The starting design was a 124-residue nanobody modelled against riboflavin synthase from Ichthyocystis. It sat mainly on its CDR2 and CDR3 loops, with CDR1 at the edge of the site.

Target sequence: MFTGIISGVGRVISVCPKSSGASVFVELCRDRSSGFDLSLVSVGDSVCVSGVCLTVVSVTDAGCGFDVSAETLSCTCLLDVTGALVNLETSLRPSSLVGGHFVYGHVDCVGKIVVWRSVCDSQEMVVSIPPLFAPYIARKCSIAVDGISLTVNGVEDGVEDVRFSVNLIPHTLSHTTSSNFDLSTSVNVEVDMMARYASRCAEVFLNCSRNNGV

Starting nanobody: QVQLQESGGGLVQAGESLRLSCAASGGTSSLSAMGWFRQAPGKEREFVASIKLSSGFTYAMDFVKGRFTISRDNSKNTLYLQMNSLKPEDTAVYYCAAQRLILDLLKVEYYDYWGQGTQVTVSS

Predicted structure:
């Protein structure tokens, strides 16, 4: 369980394919990781890596190793790209502050950035995702993008996609991988679990209405 | 609109090899992944292999591992499936498919674009 408040930035330095996934090693970017203490990370711990919940299988002075399943790789981006920058967050403790929202580290889809522009001190980002996610996106809802908890400012439903807009404030830009985003950048997206429960309840209600025959 | 065209199918003997090709056109820069599926008569379409276009990372089902290799020629927008040590149970229509936005590379329902298919028949 995570918050979407990034504690460090890492870089994928090796990706070794396996019969059912890959071994991935992430090196910590020391200058951008003041909230991520490797000395507190143990084998068996959960770490969110750009929105993907992974189990630590090795720890060195430089970073962490992970075994990533083929299923996870088939639904996500970044972890199989040597040289990619990734956001890092350690699991919640009972005393942890939840500054963002509850992030499970279960990526729903890979989106693409279709707008990236400066707006005063912030950056406007619009992300395109598959249209089946439209029921889970609402103005002022939370969403995780590469593990970053963000607030949705607008939603546009289309036939081939749904698009949501967020603003990235300077603090987020300087403490996450988002300063390296550009048009057509692929990002891991997780919708808010509260939106899933709400949509499921509405679906059940509508199905009861249809089954009543009118 | 993205269009996919398969070629390279045909009739072969068991133990022989074939190479399938899939030419992609019509806005291919929007694609995130490509893959191969197959459908035997009376069966559902099943995943064979896929490739992420950004990383080149590939996935293949266990029943074809070591025999089939997926690859891509970036300069020609062409996807390949090299099929070695073919068996009669590999007989199917083979489809090229693509995803614009990745949901799951292993699932047929998430592929947005499909080719017409090419018949592969392996006789014993």
């Amino acid at each position: 369980m995570f918050t979407g408040i990034i504690s460090g930035v890492g870089r994928v330095i090796s990706v070794c394919p396996k019969s059912s996934g890959a071994s991935v090693f992430v090196e910590l970017c020391r200058d951008r990781s003041s909230g991520f203490d490797l000395s507190l990370v143990s084998v068996g711990d959960s770490v969110c890596v750009s929105g993907v919940c992974l189990t630590v299988v090795s720890v060195t002075d430089a970073g962490c190793g992970f075994d990533v399943s083929a299923e996870t790789l088939s639904c996500t981006c970044l972890l199989d790209v040597t040289g990619a920058l990734v956001n890092l967050e350690t699991s919640l403790r009972p005393s942890s502050l939840v500054g963002g929202h509850f992030v499970y580290g279960h990526v729903d889809c890979v989106g693409k950035i279709v707008v990236w522009r400066s707006v005063c001190d912030s950056q406007e980002m619009v992300v395109s995702i598959p249209p089946l996610f439209a029921p889970y996106i609402a103005r002022k809802c939370s969403i995780a993008v590469d593990g970053i908890s963000l607030t949705v400012n607008g939603v546009e439903d289309g036939v081939e996609d749904v698009r949501f807009s967020v603003n990235l404030i300077p603090h987020t830009l300087s403490h996450t991988t988002s300063s390296n985003f550009d048009l057509s950048t692929s990002v891991n997206v997780e919708v808010d679990m509260m939106a899933r429960y709400a949509s499921r309840c509405a679906e059940v209600f509508l199905n009861c209405s249809r089954n009543n025959g009118v | 609109q993205v269009q996919l065209q398969e070629s390279g199918g045909g009739l072969v003997q068991a133990g022989e090899s074939l190479r399938l090709s899939c030419a992609a056109s019509g806005g291919t820069s929007s694609l995130s992944a490509m893959g191969w599926f197959r459908q035997a008569p009376g069966k559902e379409r099943e995943f064979v292999a896929s490739i992420k276009l950004s990383s080149g990372f590939t996935y293949a089902m266990d029943f074809v591992k070591g025999r089939f290799t997926i690859s891509r020629d970036n300069s020609k927008n062409t996807l390949y499936l090299q099929m070695n040590s073919l068996k009669p149970e590999d007989t199917a229509v083979y489809y090229c498919a693509a995803q614009r936005l990745i949901l799951d590379l292993l699932k047929v329902e998430y592929y947005d674009y499909w080719g017409q298919g090419t018949q592969v028949t392996v006789s014993s």

Numbering is sequential along each chain, with no antibody scheme applied. CDR2 lay against target L73, T76 and D80, while CDR1 hydrogen bonded to target K112. CDR3 covered a hydrophobic patch around target P130, L132 and F133, and its I102 and L105 made backbone-to-backbone hydrogen bonds with target V110 and S74, respectively. All structures and binding effects here were computed, not measured.

## Design 1: L106->F

Binder L106 in CDR3 rested against target S74. As a result of L106->F, predicted affinity held, and the leucine stayed. The ring reached target A70 and E71 as well as S74, and binder R100 gained a salt bridge to target E160. Covering more of this helix apparently offered little.

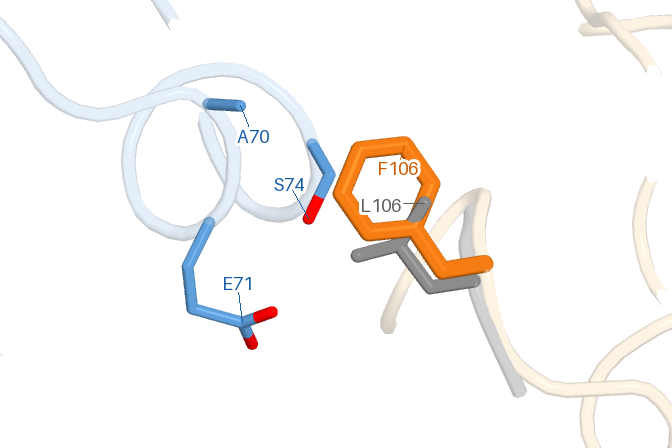
L106->F near target A70, E71 and S74, with the old side chain in gray, the new one in orange and target residues in blue. The close-ups each come from a single predicted structure, whose polar contacts are dashed; some don't hold up in repeat predictions, and the text doesn't count them.

## Design 2: K52->R

Let's talk about K52->R. This CDR2 lysine hydrogen bonded to the backbone of target L73 and T76, and lay against target D80 in a salt bridge. The mutation hurt predicted binding. Arginine kept all those interactions, but binder S55, L101 and I102 each lost some packing, so the larger head group may have nudged the loops out of place.

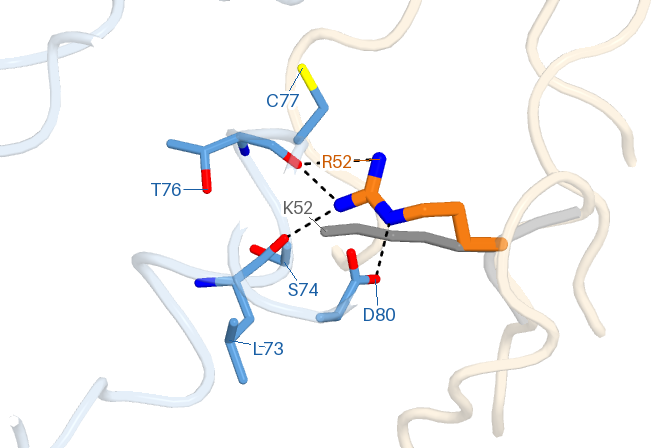
K52->R beside target L73, T76 and D80.

## Design 3: D104->G

Binder D104 in CDR3 hydrogen bonded to target S74 and touched C75. With D104->G, the modelled affinity for the target stayed about where it was. Glycine only grazed those residues, and binder L103 lost contact with target C109. The aspartate was retained, though its side chain seemed to contribute little overall.

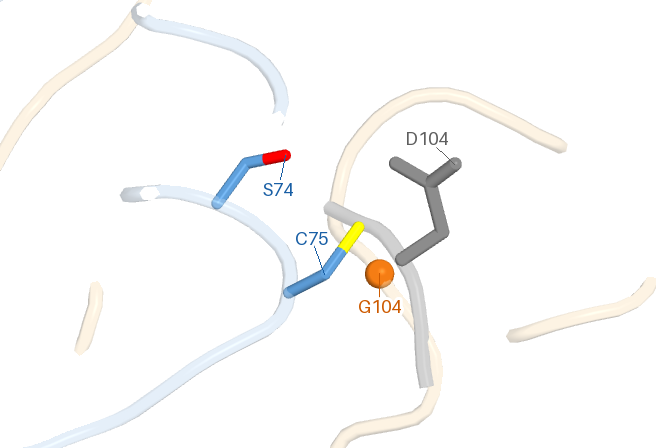
D104->G next to target S74 and C75.

## Design 4: L101->F

Binder L101 in CDR3 sat against target G111, K112, I129 and P130. As a result of L101->F, predicted affinity increased, making this the best design so far. Phenylalanine kept target I129 and P130 and traded the other two for S128 and D161. A broad ring probably covered this stretch of strand and loop better than leucine did.

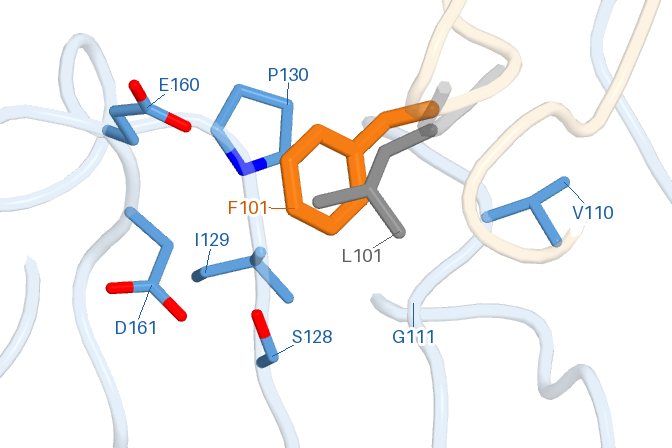
L101->F among target S128, I129, P130 and D161.

## Design 5: F57->L

Next came F57->L in CDR2, where the ring had leaned on target L73 and D80. It hurt computed binding relative to the best design so far. Leucine still reached target D80 but no longer L73, suggesting that this hydrophobic contact was worth having.

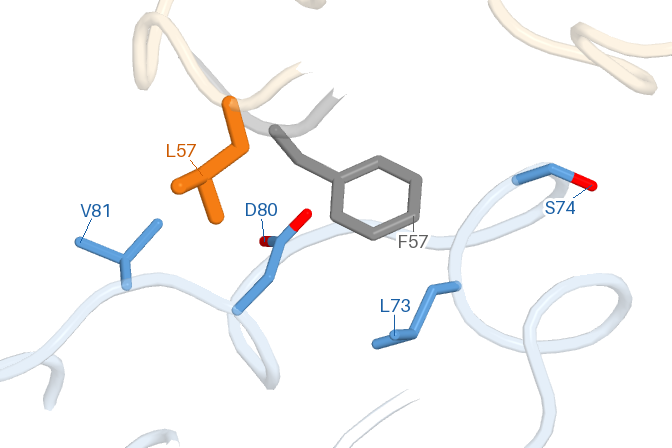
F57->L near target L73 and D80.

## Design 6: L103->F

Binder L103 in CDR3 nestled against target C109, P130 and F133. With L103->F, predicted affinity fell. The ring touched target L132 and F133 but gave up C109 and P130. The patch was hydrophobic, so the likelier problem was shape: a rigid ring may not have settled where leucine did.

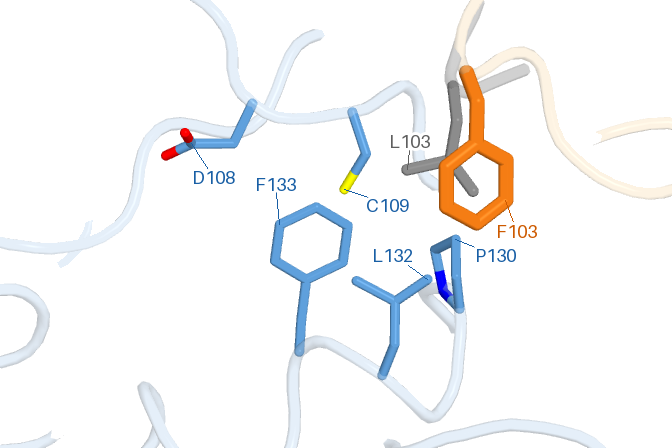
L103->F with target C109, P130, L132 and F133.

## Design 7: K52->W

Binder K52 linked the backbone of target L73 and T76 with the charge on D80. As a result of K52->W, predicted affinity decreased sharply. The variant could not be placed reliably on the target, so its contacts were unknown. Presumably a bulky, neutral indole could not stand in for lysine at this polar site.

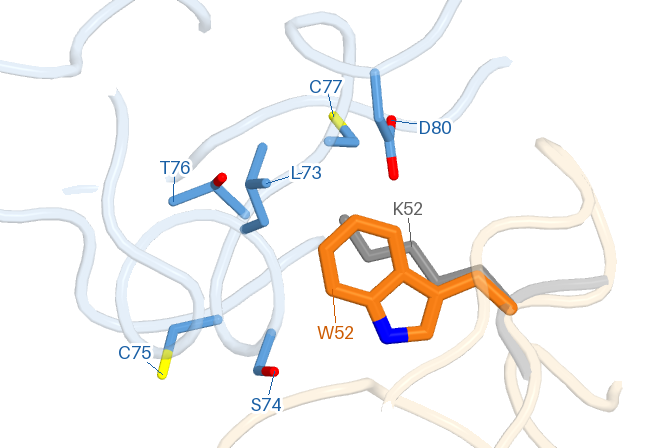
K52->W laid onto the earlier design's pose, near target L73, T76 and D80.

## Design 8: L103->R

Consider L103->R, which put a charge where leucine had touched target C109, P130 and F133. It left predicted binding essentially unchanged and was not kept. Arginine preserved all three contacts and added target L132. Its flexible hydrocarbon stem probably did the leucine's job.

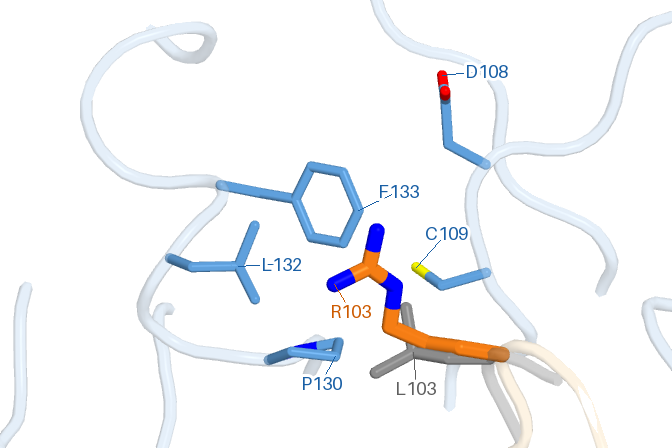
L103->R beside target C109, P130, L132 and F133.

## Design 9: S32->N

Binder S32 in CDR1 hydrogen bonded to target K112. With S32->N, the binder's modelled affinity dropped. Asparagine bonded to target S186 instead, the backbone of binder S29 picked up target K112, and binder L106 came off target S74. The longer side chain may have shifted how the loops sat.

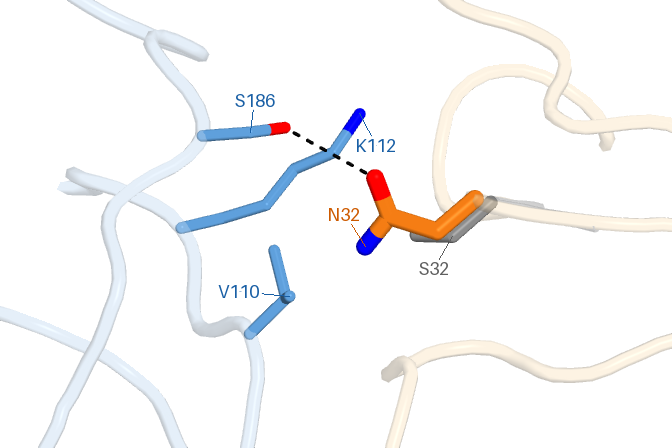
S32->N near target K112 and S186.

## Design 10: L103->Y

Here tyrosine replaced the binder leucine that lay on target C109, P130 and F133. As a result of L103->Y, computed affinity decreased. Tyrosine met target D108, C109, L132 and F133, while binder L106 lost target S74. Like phenylalanine, it missed target P130, strengthening the inference that rings fitted this spot poorly.

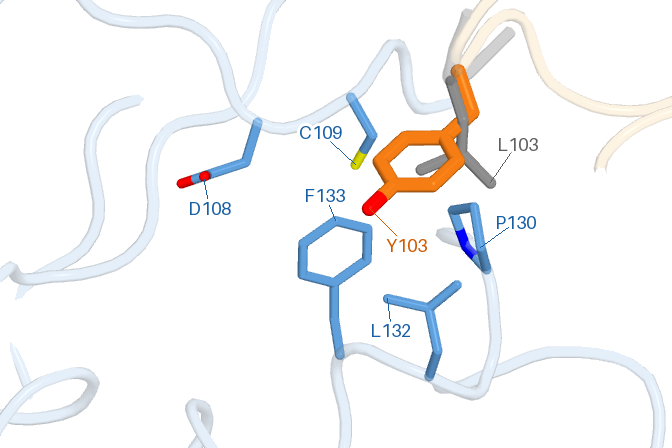
L103->Y among target D108, C109, P130, L132 and F133.

## Design 11: K52->Y

Let's turn to K52->Y, replacing the lysine that bonded to target L73, T76 and D80. It hurt predicted binding badly. Tyrosine still hydrogen bonded to the backbone of target L73 and T76, but could not form the salt bridge. That pointed to the charge as important, although added bulk may also have counted.

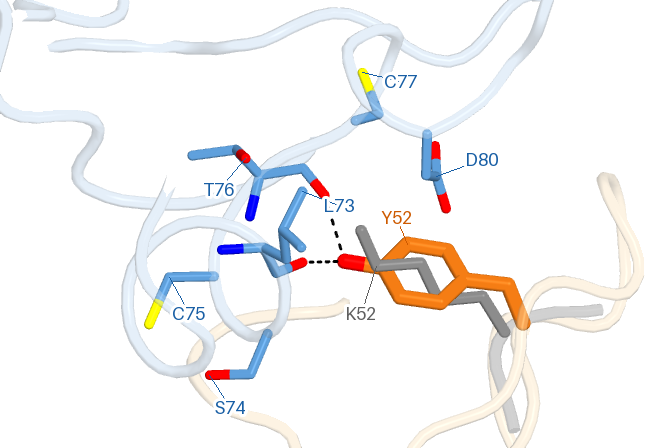
K52->Y next to target L73, T76 and D80.

## Design 12: S32->H

Histidine took the place of the small CDR1 serine that bonded to target K112. With S32->H, predicted affinity fell. The ring lay against target K112 and hydrogen bonded to S186, but binder F101 lost target D161. As with asparagine, a larger residue here seemed to gain local contacts at CDR3's expense.

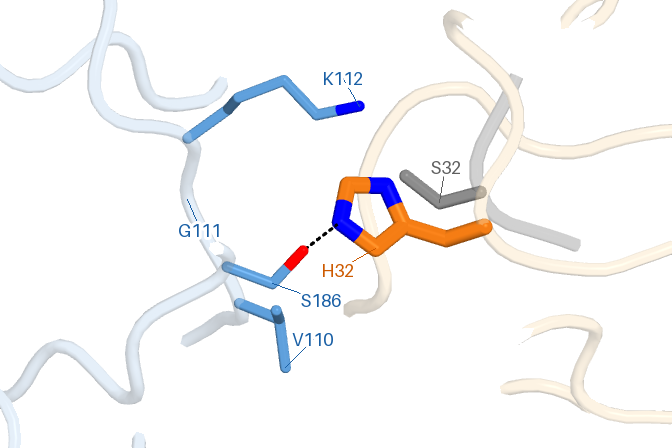
S32->H with target K112 and S186.

## Design 13: L106->K

Binder L106 touched target S74, on the helix that also carried E71. After L106->K, predicted affinity held, so the mutation was not carried forward. Lysine exchanged that packing for a salt bridge with target E71. Such pairs often gain little near a surface, since both charges must shed water, and that may have applied here.

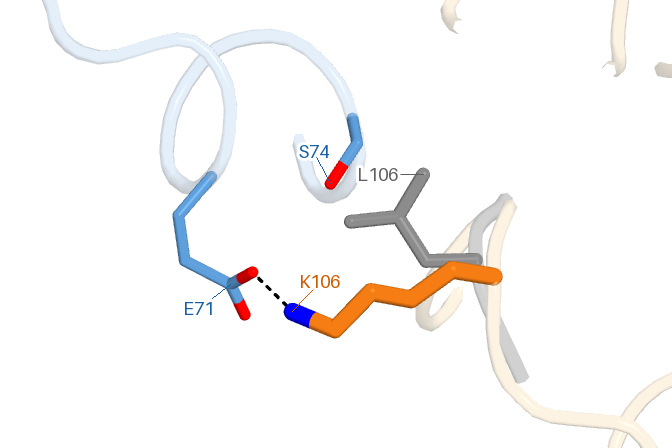
L106->K beside target E71 and S74.

## Design 14: S54->K

Now take S54->K, at a CDR2 serine with no consistent target contact. It helped predicted binding and joined L101->F in the best design so far. Lysine hydrogen bonded to the backbone of target S184 and to S186, and binder F101 gained contact with target K112. No new salt bridge appeared, so the benefit probably came from a donor long enough to reach that strand.

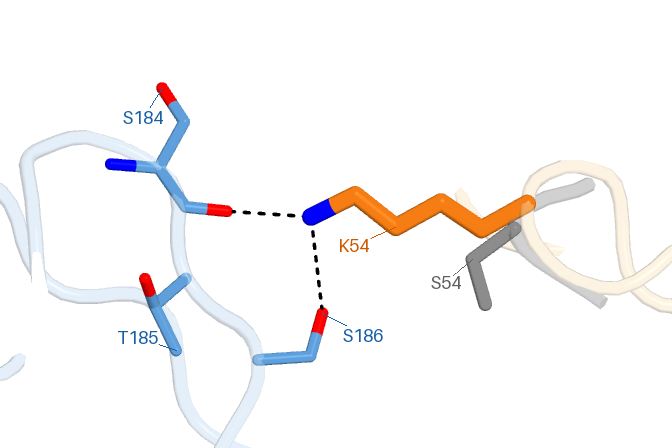
S54->K near target S184, T185 and S186.

## Design 15: L103->I

Binder L103 still rested on target C109, P130 and F133. With L103->I, modelled affinity rose, and the mutation was added to the best design so far. Isoleucine kept target P130 and F133 but dropped C109, and binder D104 no longer sat close to the like-charged target E71. Branching nearer the backbone may have adjusted the loop and eased that repulsion.

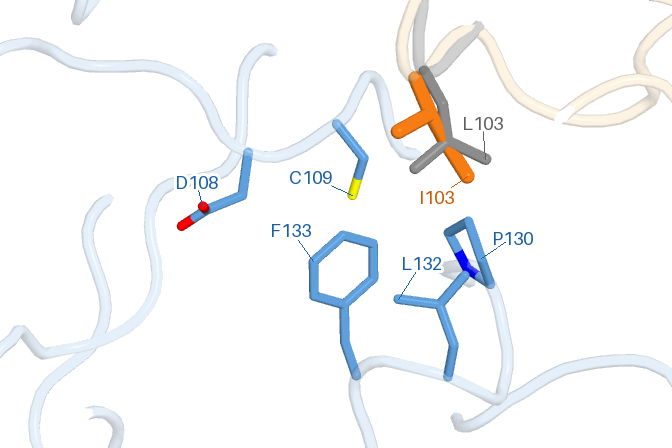
L103->I alongside target C109, P130 and F133.

## Design 16: F101->V

Binder F101 now spanned target K112, S128, I129, P130 and D161. As a result of F101->V, predicted affinity decreased steeply. Valine reached only target V110 and P130. Binder R100 also lost its salt bridge to target E160, and binder L106 left target E71 and S74, suggesting that the large side chain helped seat the whole loop.

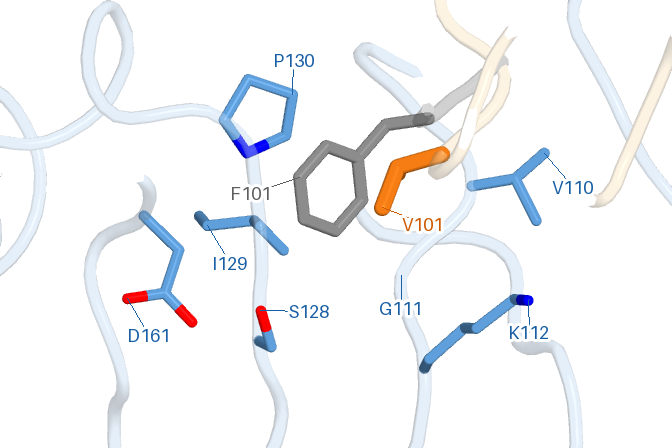
F101->V among target V110, K112, S128, I129, P130 and D161.

## Design 17: K52->S

Let's look at K52->S, which shortened the side chain holding target L73, T76 and D80. It greatly hurt predicted binding. Serine made no lasting contact with the target. Crowding could hardly explain this one, so the loss of reach and charge was the likely cause.

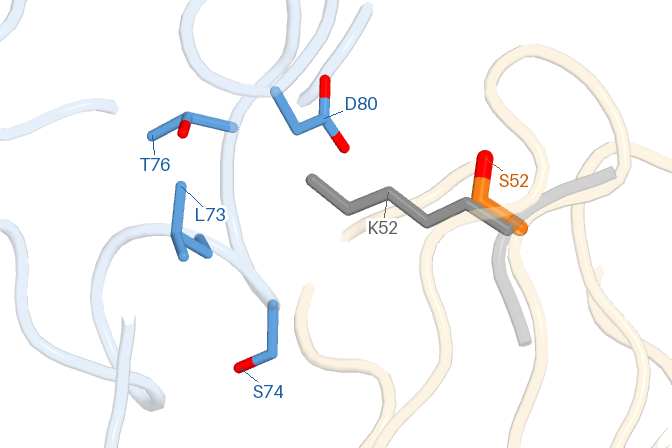
K52->S near target L73, T76 and D80.

## Design 18: L31->T

Binder L31 in CDR1 only brushed target K112. With L31->T, computed affinity stayed about level, and the leucine remained. Threonine found no regular partner on the target, consistent with a position that had little part in the interface.

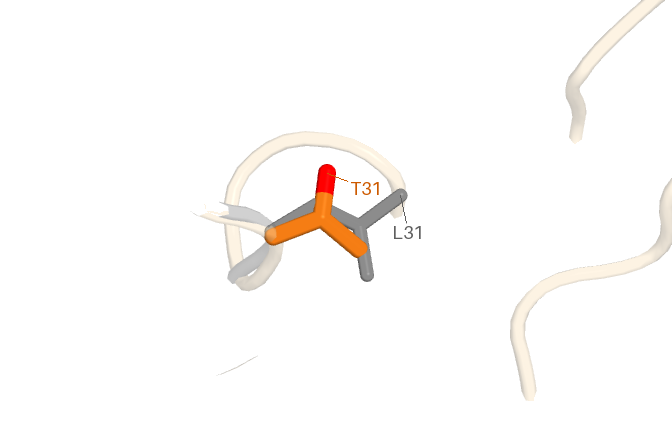
L31->T, with no target residue close enough to be drawn.

## The final design and what the target favored

The best design overall was S54->K/L101->F/L103->I. It was predicted to bind far better than the starting nanobody, and its interface was modelled with confidence.

Final sequence: QVQLQESGGGLVQAGESLRLSCAASGGTSSLSAMGWFRQAPGKEREFVASIKLKSGFTYAMDFVKGRFTISRDNSKNTLYLQMNSLKPEDTAVYYCAAQRFIIDLLKVEYYDYWGQGTQVTVSS

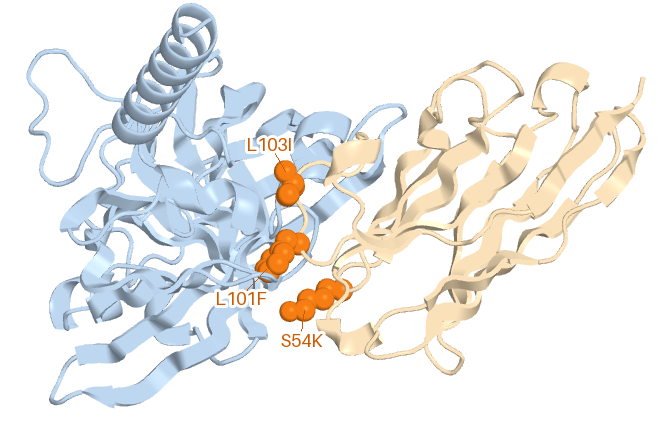
The whole final complex, with the target in pale blue, the binder in pale orange and the S54->K/L101->F/L103->I side chains as orange spheres.

In CDR2, the predictions favored lysine at binder position 52, where one slim, charged side chain served both the target backbone at L73 and T76 and the acid of D80. They also favored a ring at binder 57 against target L73, and a long hydrogen bond donor at binder 54 reaching target S184 and S186.

In CDR3, they favored matching shape to each spot: a large aromatic at binder 101 across target S128 to P130, and a branched aliphatic, best of all isoleucine, at binder 103 against target P130 and F133. The backbone bonds from binder I102 and L105 persisted, though neither residue was mutated. Binder positions 31, 104 and 106 tolerated the changes tried without gaining from them.

On these predictions, the binder changes to avoid were replacing K52, even with arginine, shrinking F101 or F57, putting a ring at 103, and enlarging S32.